Design review of an antibody Fv against a YdeI/OmpD-associated family protein

The binder covered two helical stretches and the adjoining loops of a bacterial YdeI/OmpD-associated family protein. This surface offered charged side chains, chiefly glutamates, beside an uncharged patch rich in glycine, threonine and proline.

Target sequence, possibly a single domain: MPGNVKAALAKRELMETFRARPDYQQNDYLKWIALAVGPAAKDKRLQQMLEELETGGLFKGEPWTPPTPVTRATSKP

Starting Fv: VH: EVKLLESGPGLVQPSQTLSLTCTVSGFSLTEYGVSWVRQPPGKGLEWIAAIYPLDLTVYNSALKSRLSINRDTSKSQVFLKMNSLQTEDTAIYFCTRRDESGRPGYWGPGTMVTVSS VL: DIQMTQSPPSLSASLGDKVTITCQASQDISKLLAWYQQKPGKAPRQLIRYSSTLVLGTPSRFSGSGSGRDFSFSISNVASEDIASYYCLQNFFYFTFGAGTKLEIK

Computed backbone of the complex, before any changes:
């Protein structure tokens, strides 16, 4: 995790919220911010991630729903 | 220094549209979102909508079809509209802003809305 | 949507008692739970964030614990100023308040 992203999450007390997202979202957020061209675009994506973590219902501008836990936690054979 | 103040009509009739305004000071709407939370008399708190920087809007799924949230950042105002009012919409309506934890931490005093014939 | 089941709906306590309120989430929400106090006629006030972290200005007789789905909130040495309703709030997926617990002093 880049140091500026880590610092921003810590300052807004969103690190645990970030870690509670599925692994693919954590990785995609970091990649998405890194791939932005220029400091202004990177900051805009960082700010968007922080707001989406605060709301809980968005991922990179798209609605997402946390996976519903399977109450039959074992469909194991 | 952070302040939020709700204003609204007080008494409205069923089927009408509710219009609420939250006027904020001590922060910019370009930096912080504002949420609306309501509380029917003698009952619990219900989060209903929010508007965040970049005009990101979020609604309670049970109420979404009746709600619209907008803002005017230059006037430091957030507007909530709820159409097709029913008596069950009688509540105190609060606007609120997050604190450093990302949760509602600054609240207005609330405005009472009574939906009655 | 995430359901929050808060209990009990009301409590009656004597001054100096310890009281405990619980919230259970319908799914794992990590530590993304806060506790609010609302005194009659006032806006709610956050007391605890991240399940157990006291907000600045919260008296140390308040405490919280839990992770995942099961959370507790306790007041040790209950005082008359603690007469209020108490709510948990999850912010893992949108916001959901518990139904509330009304604390009264006998």

All structures and binding effects described here were computed with a model, and none was measured. Numbering runs sequentially along each chain and follows no antibody scheme. Binder residues are marked heavy or light, and unmarked residues belong to the target. Each step was made on the incumbent, the best design up to then, and compared with it.

Step 1. Light K31N/F92I/F93W replaced a lysine that grazed Glu16, a phenylalanine against Ala20 and Pro66, and another lying over Gly56, Gly57, Thr65 and Pro66. Computed binding held level, and the starting design remained the incumbent. Light Asn31 hydrogen-bonded to Glu16 and light Trp93 to the Trp64 backbone, while light Ile92 lost Pro66. Gains and losses may have cancelled.

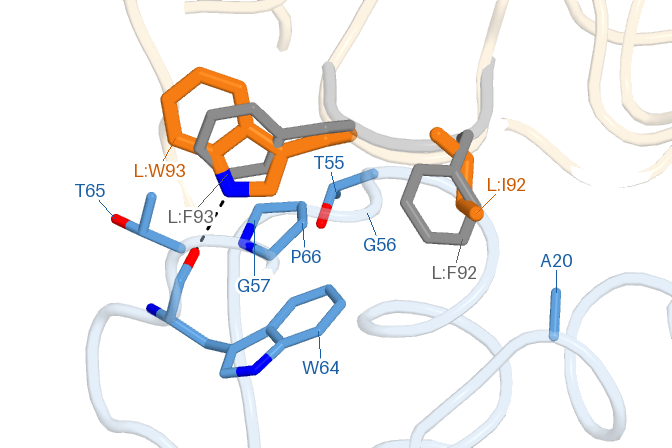
Light F92I/F93W near Ala20, Trp64 and Pro66, with old side chains gray, new ones orange and target residues blue. Throughout, dashed lines are the polar contacts of just the one model drawn; only those that persist from model to model count as bonds in the text.

Step 2. Heavy L56T/E100R came with light F93M. The leucine had rested on Leu58, the glutamate had skirted Lys11, Arg12 and Glu13, and the phenylalanine had covered Gly56, Gly57, Thr65 and Pro66. Computed binding went up, and all three were kept. Heavy Thr56 hydrogen-bonded to Glu51, heavy Arg100 formed a salt bridge with Glu13, and light Met93 retained Thr65 and Pro66. Heavy Leu54 also settled against Gln47 and Glu51, as it had in step 1. Supplying partners for the glutamates plausibly helped, though no mutation was isolated.

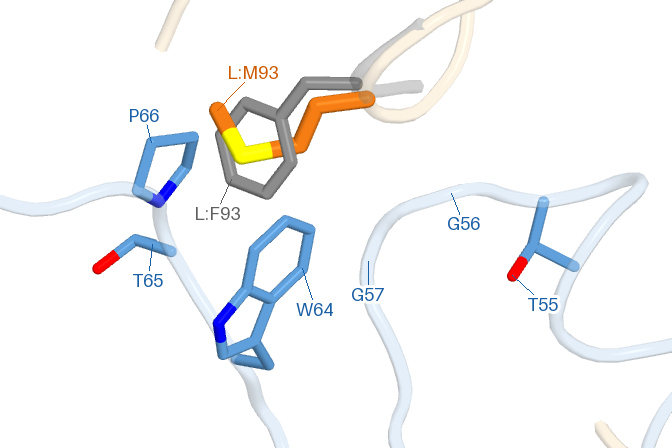
Light F93M beside Gly56, Gly57, Thr65 and Pro66.

Step 3. Light F92L/Y94S removed two rings, the first touching Ala20, Trp64 and Pro66, the second lying on Thr55 and Gly57 and hydrogen-bonding to their backbone. The pair was predicted to impair binding and was dropped. The pose shifted, light Ser94 kept only the backbone bond to Thr55, and heavy Arg100 lost its salt bridge. Light Leu92 gained a backbone bond to Gly57, but the smaller side chains probably covered this patch less well.

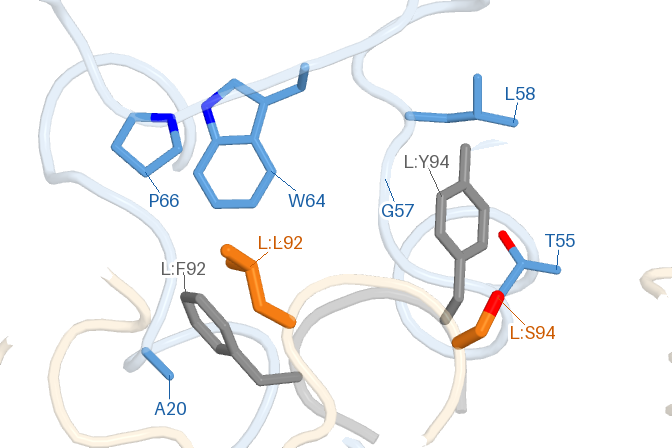
Light F92L/Y94S among Ala20, Thr55, Gly57 and Pro66.

Step 4. Heavy L54E and light M93Q altered a leucine set against Gln47, Gln48 and Glu51 and a methionine on Thr65 and Pro66. The variant was predicted to bind far worse and was discarded. It gave no reliable pose, so any explanation was conjecture, but a new carboxylate near Glu51 could have been repelled.

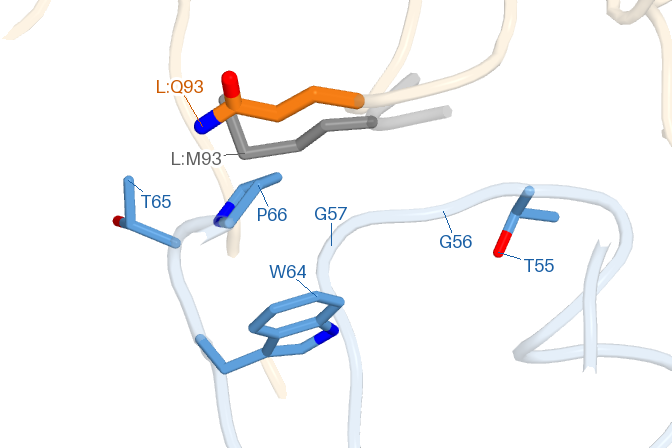
Light M93Q with Trp64, Thr65 and Pro66.

Step 5. Heavy R100L and light Y94E replaced the arginine paired with Glu13 and the tyrosine on Thr55 and Gly57. Computed binding fell steeply, leaving the incumbent in place. The model could not position this binder with confidence. Glutamate may have been a poor substitute for a ring lying on uncharged backbone, although the salt bridge was removed too.

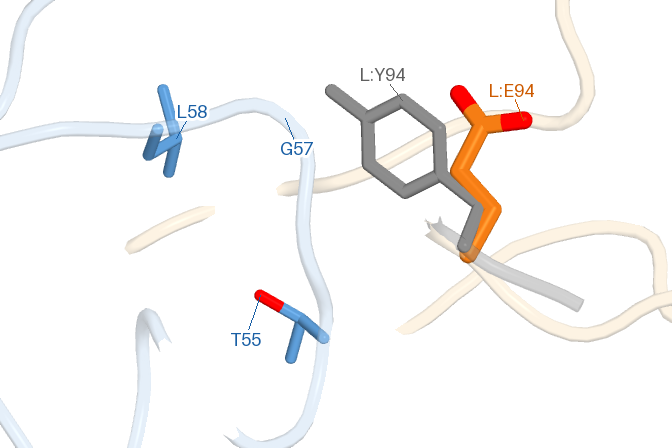
Light Y94E with Thr55, Gly57 and Leu58.

Step 6. Heavy Y52F/L54F changed the tyrosine spanning Glu51, Glu54 and Thr55 and the leucine on Gln47, Gln48 and Glu51. Computed binding went down, and neither was kept. Heavy Phe52 touched the same residues, but heavy Phe54 lost Gln48 and the backbone hydrogen bond to Glu51. The pose moved, loosening contacts with Arg12, Thr17 and Thr55, perhaps to accommodate the bulkier ring.

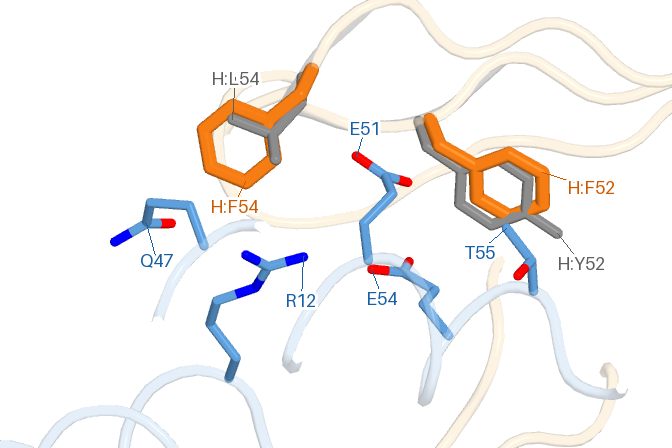
Heavy Y52F/L54F near Gln47, Glu51, Glu54 and Thr55, with the old binder laid onto the new pose.

Step 7. Heavy Y52K/L54Q revisited those two sites along the Glu51 helix, and light L32S shortened a leucine that leaned on Thr17. The set was predicted to impair binding severely and was rejected. No dependable structure emerged. Exchanging so much nonpolar surface for polar groups may have cost too much packing.

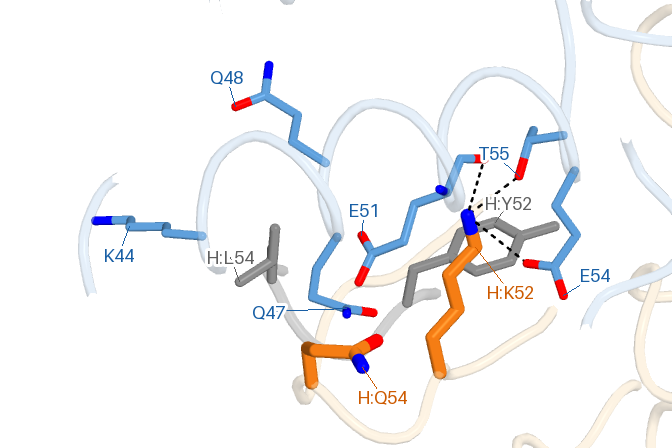
Heavy Y52K/L54Q with Gln47, Gln48, Glu51, Glu54 and Thr55.

Step 8. Heavy L54F was paired with light Y94L, affecting the leucine against Gln47, Gln48 and Glu51 and the tyrosine over Thr55 and Gly57. Computed binding dropped sharply, and the incumbent stayed. The pose was too uncertain to read, though leucine could not have reproduced the tyrosine's side-chain hydrogen bond to Gly57.

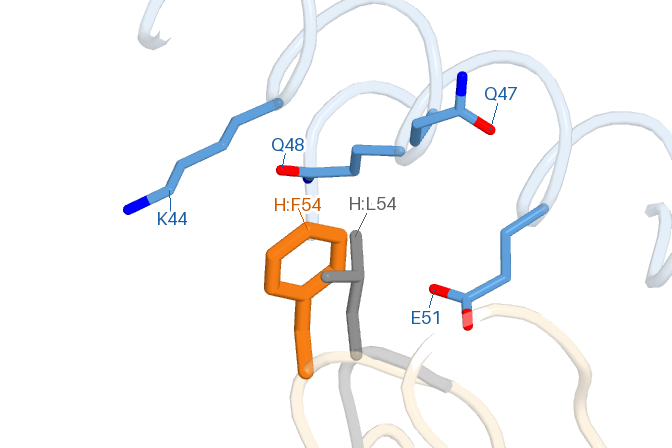
Heavy L54F with Lys44, Gln47, Gln48 and Glu51.

Step 9. Light S30H changed a serine that by now only brushed Ala20. This mutation was predicted to improve binding and joined the incumbent. Light His30 lay against Ala20 and hydrogen-bonded to its backbone. The gain belonged to this mutation alone, probably because the longer imidazole side chain could both pack and bond across a gap that serine left open.

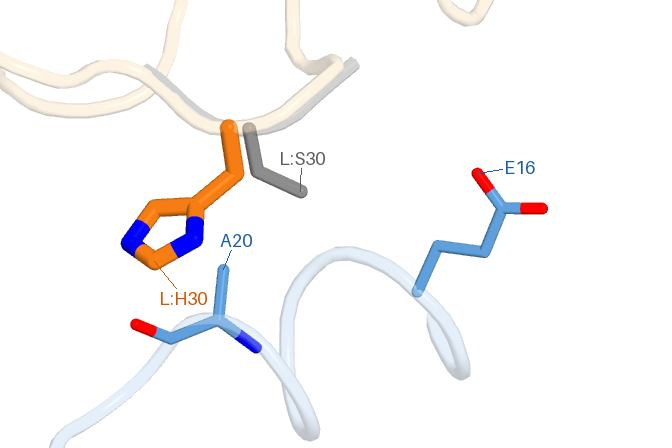
Light S30H beside Glu16 and Ala20.

Step 10. Heavy L54F was combined with light F95V, changing the leucine on Gln47, Gln48 and Glu51 and a phenylalanine that scarcely reached Glu54. The result was predicted to bind much worse and was set aside. Heavy Phe54 traded Glu51 for Lys44, and light Val95 made no lasting contact. Heavy Arg98 gained a salt bridge with Glu51, but packing on Arg12, Glu54 and Thr55 was lost. The ring may have disturbed the fit along the helix, or light Phe95 may have been supporting nearby loops.

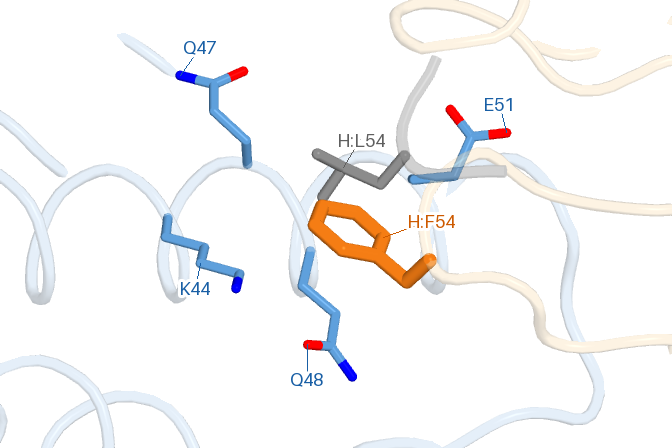
Heavy L54F near Lys44, Gln47, Gln48 and Glu51.

Step 11. Heavy Y52R and light F92R put arginines in place of the rings on Glu51, Glu54 and Thr55 and on Ala20 and Pro66. Computed binding went down a long way, so both were abandoned. Heavy Arg52 formed a salt bridge with Glu51 but left Glu54 and Thr55, while light Arg92 touched Pro66 and bonded to the Ala20 backbone. The new polar bonds apparently could not replace broad aromatic packing.

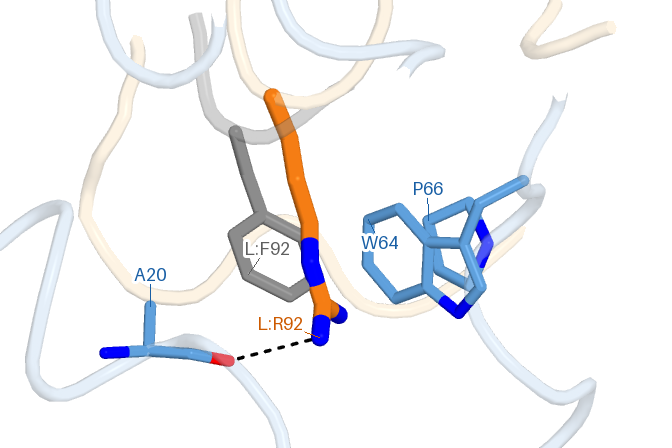
Light F92R with Ala20, Trp64 and Pro66.

Step 12. Light R49N replaced a framework arginine that formed a salt bridge with Glu13. Computed binding was essentially unchanged, and the arginine stayed. Light Asn49 had no steady contact with the target. The bridge seemed to be worth little, perhaps because other side chains also engaged Glu13.

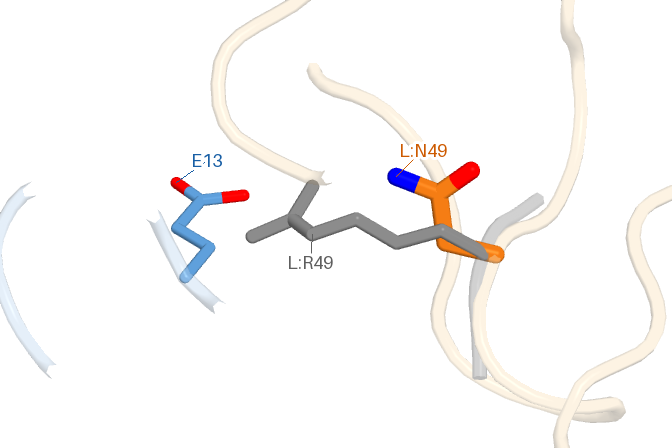
Light R49N and Glu13.

Step 13. Heavy R100E and light H30S restored two starting residues, replacing the arginine against Glu13 and the histidine on Ala20. The reversion was predicted to bind worse and was not adopted. Both restored residues only skimmed the target, and heavy Arg98 lost its packing on Glu54. Given step 9, losing the histidine probably mattered, and an acid near Glu13 may have added to the cost.

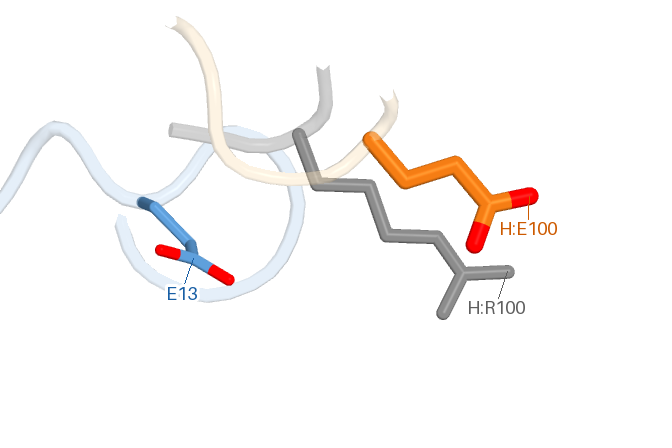
Heavy R100E and Glu13.

Step 14. Light F92I/Y94M exchanged the ring on Ala20 and Pro66 and the tyrosine bonded to Thr55 and Gly57. A large fall in computed binding ruled the pair out. Light Ile92 hardly met the target, and light Met94 held only the Thr55 backbone bond. Since F92I had been tolerated in step 1, albeit in different company, the loss of the tyrosine's grip on Gly57 was the likelier cause.

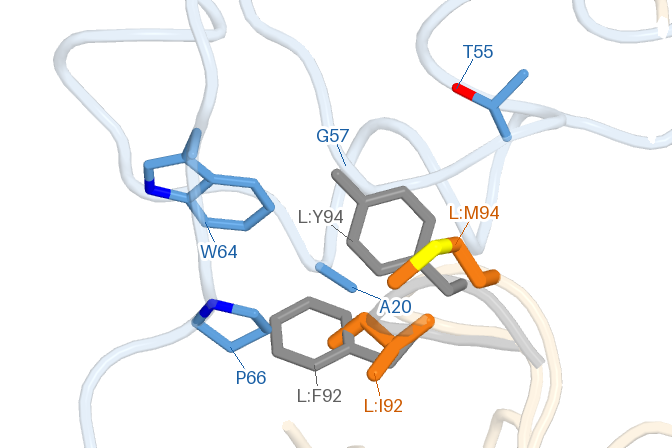
Light F92I/Y94M near Ala20, Thr55, Gly57 and Pro66.

Step 15. Heavy R100H and light Q27L changed the arginine resting on Glu13 and a glutamine on Pro69. They made no appreciable difference to computed binding and were not retained. Light Leu27 still touched Pro69, whereas heavy His100 merely grazed Lys11, Arg12 and Glu13. Arginine therefore looked dispensable at this site, unless the leucine had compensated.

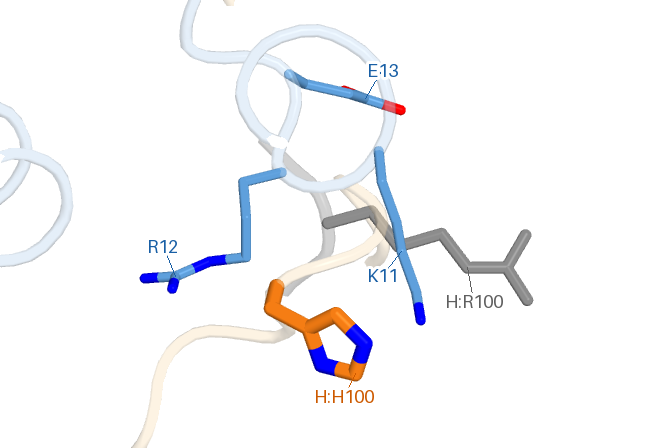
Heavy R100H beside Lys11, Arg12 and Glu13.

Step 16. Heavy D55G/S101G removed an aspartate with no stable target contact and a serine at the fringe of Arg12 and Glu13. This design was predicted to bind better and became the incumbent. Heavy Gly101 made a backbone-to-backbone hydrogen bond with Arg12, and heavy Arg100 took over from heavy Arg98 in packing on that residue. Heavy Gly55 lay just within reach of Glu51. Glycine may have let the CDR-H3 backbone approach more closely, and removing an acid near Glu51 may also have helped.

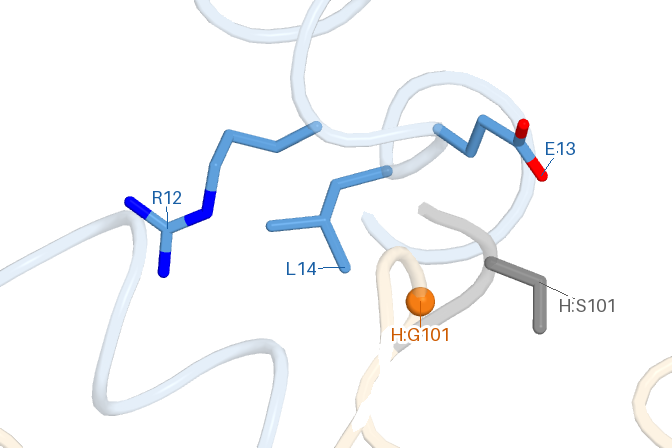
Heavy S101G with Arg12, Glu13 and Leu14.

Step 17. Heavy D99Q and light M93Y replaced an aspartate in marginal contact with Glu54 and the methionine on Thr65 and Pro66. Computed binding rose, and both were carried forward. Light Tyr93 spread over Gly57, Trp64, Thr65 and Pro66 and hydrogen-bonded to the Trp64 backbone, although light Tyr94 lost its bond to Thr55. Heavy Gln99 made no persistent contact, but heavy Arg98 packed on Arg12 and Glu54. Wider loop coverage and less negative charge near Glu54 were both plausible causes.

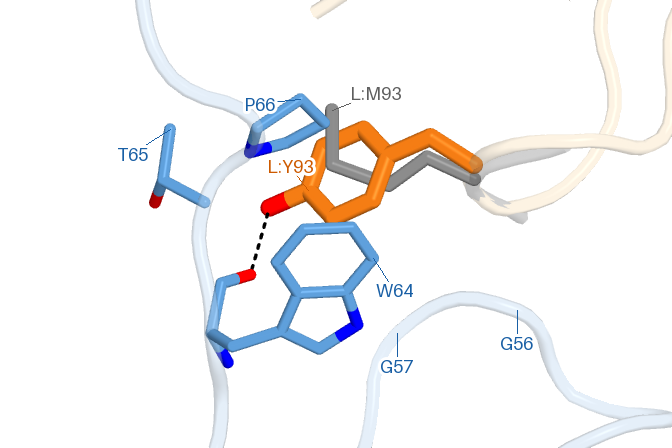
Light M93Y with Gly57, Trp64, Thr65 and Pro66.

The design from step 17 was the best overall. It carried heavy D55G/L56T/D99Q/E100R/S101G and light S30H/F93Y, had a confidently modelled interface, and was predicted to bind far better than the start.

Final Fv: VH: EVKLLESGPGLVQPSQTLSLTCTVSGFSLTEYGVSWVRQPPGKGLEWIAAIYPLGTTVYNSALKSRLSINRDTSKSQVFLKMNSLQTEDTAIYFCTRRQRGGRPGYWGPGTMVTVSS VL: DIQMTQSPPSLSASLGDKVTITCQASQDIHKLLAWYQQKPGKAPRQLIRYSSTLVLGTPSRFSGSGSGRDFSFSISNVASEDIASYYCLQNFYYFTFGAGTKLEIK

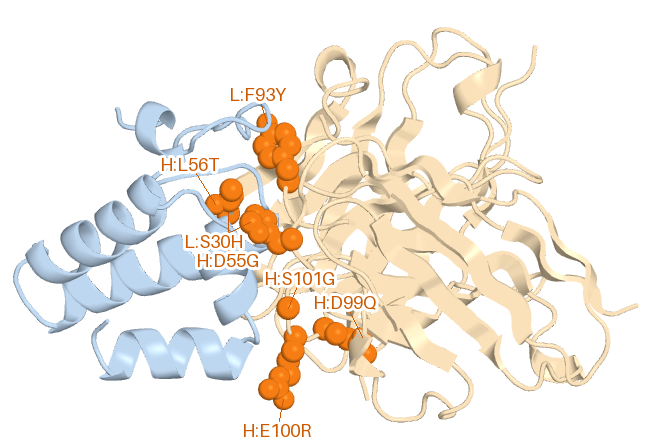
The final complex, with the target pale blue, the binder pale orange and side chains that differ from the start as orange spheres.

On the loop from Gly57 to Pro66, the predictions favored aromatic side chains: phenylalanine at light 92, and tyrosines able to hydrogen-bond to the target backbone at light 93 and 94. Along the Glu51 helix they favored tyrosine at heavy 52, leucine at heavy 54 and a small hydrogen-bonding threonine at heavy 56, with heavy Arg98 pairing with Glu54. On the other helical stretch they favored histidine at light 30, the only gain traced to a single mutation, and glycine at heavy 101 beside the Arg12 backbone.

Every variant that replaced heavy Tyr52, heavy Leu54 or light Tyr94 was predicted to bind worse, though each carried more than one mutation. The predictions also leaned against acids at heavy 54, 55, 99 and 100, near the target's glutamates. Positive charge alone seemed to offer little, since the arginines beside Glu13 could be replaced one at a time without a clear computed cost, and trading rings for arginines fared badly. The best predicted binder kept its close packing, shed acidic side chains and added hydrogen bonds to the target's backbone.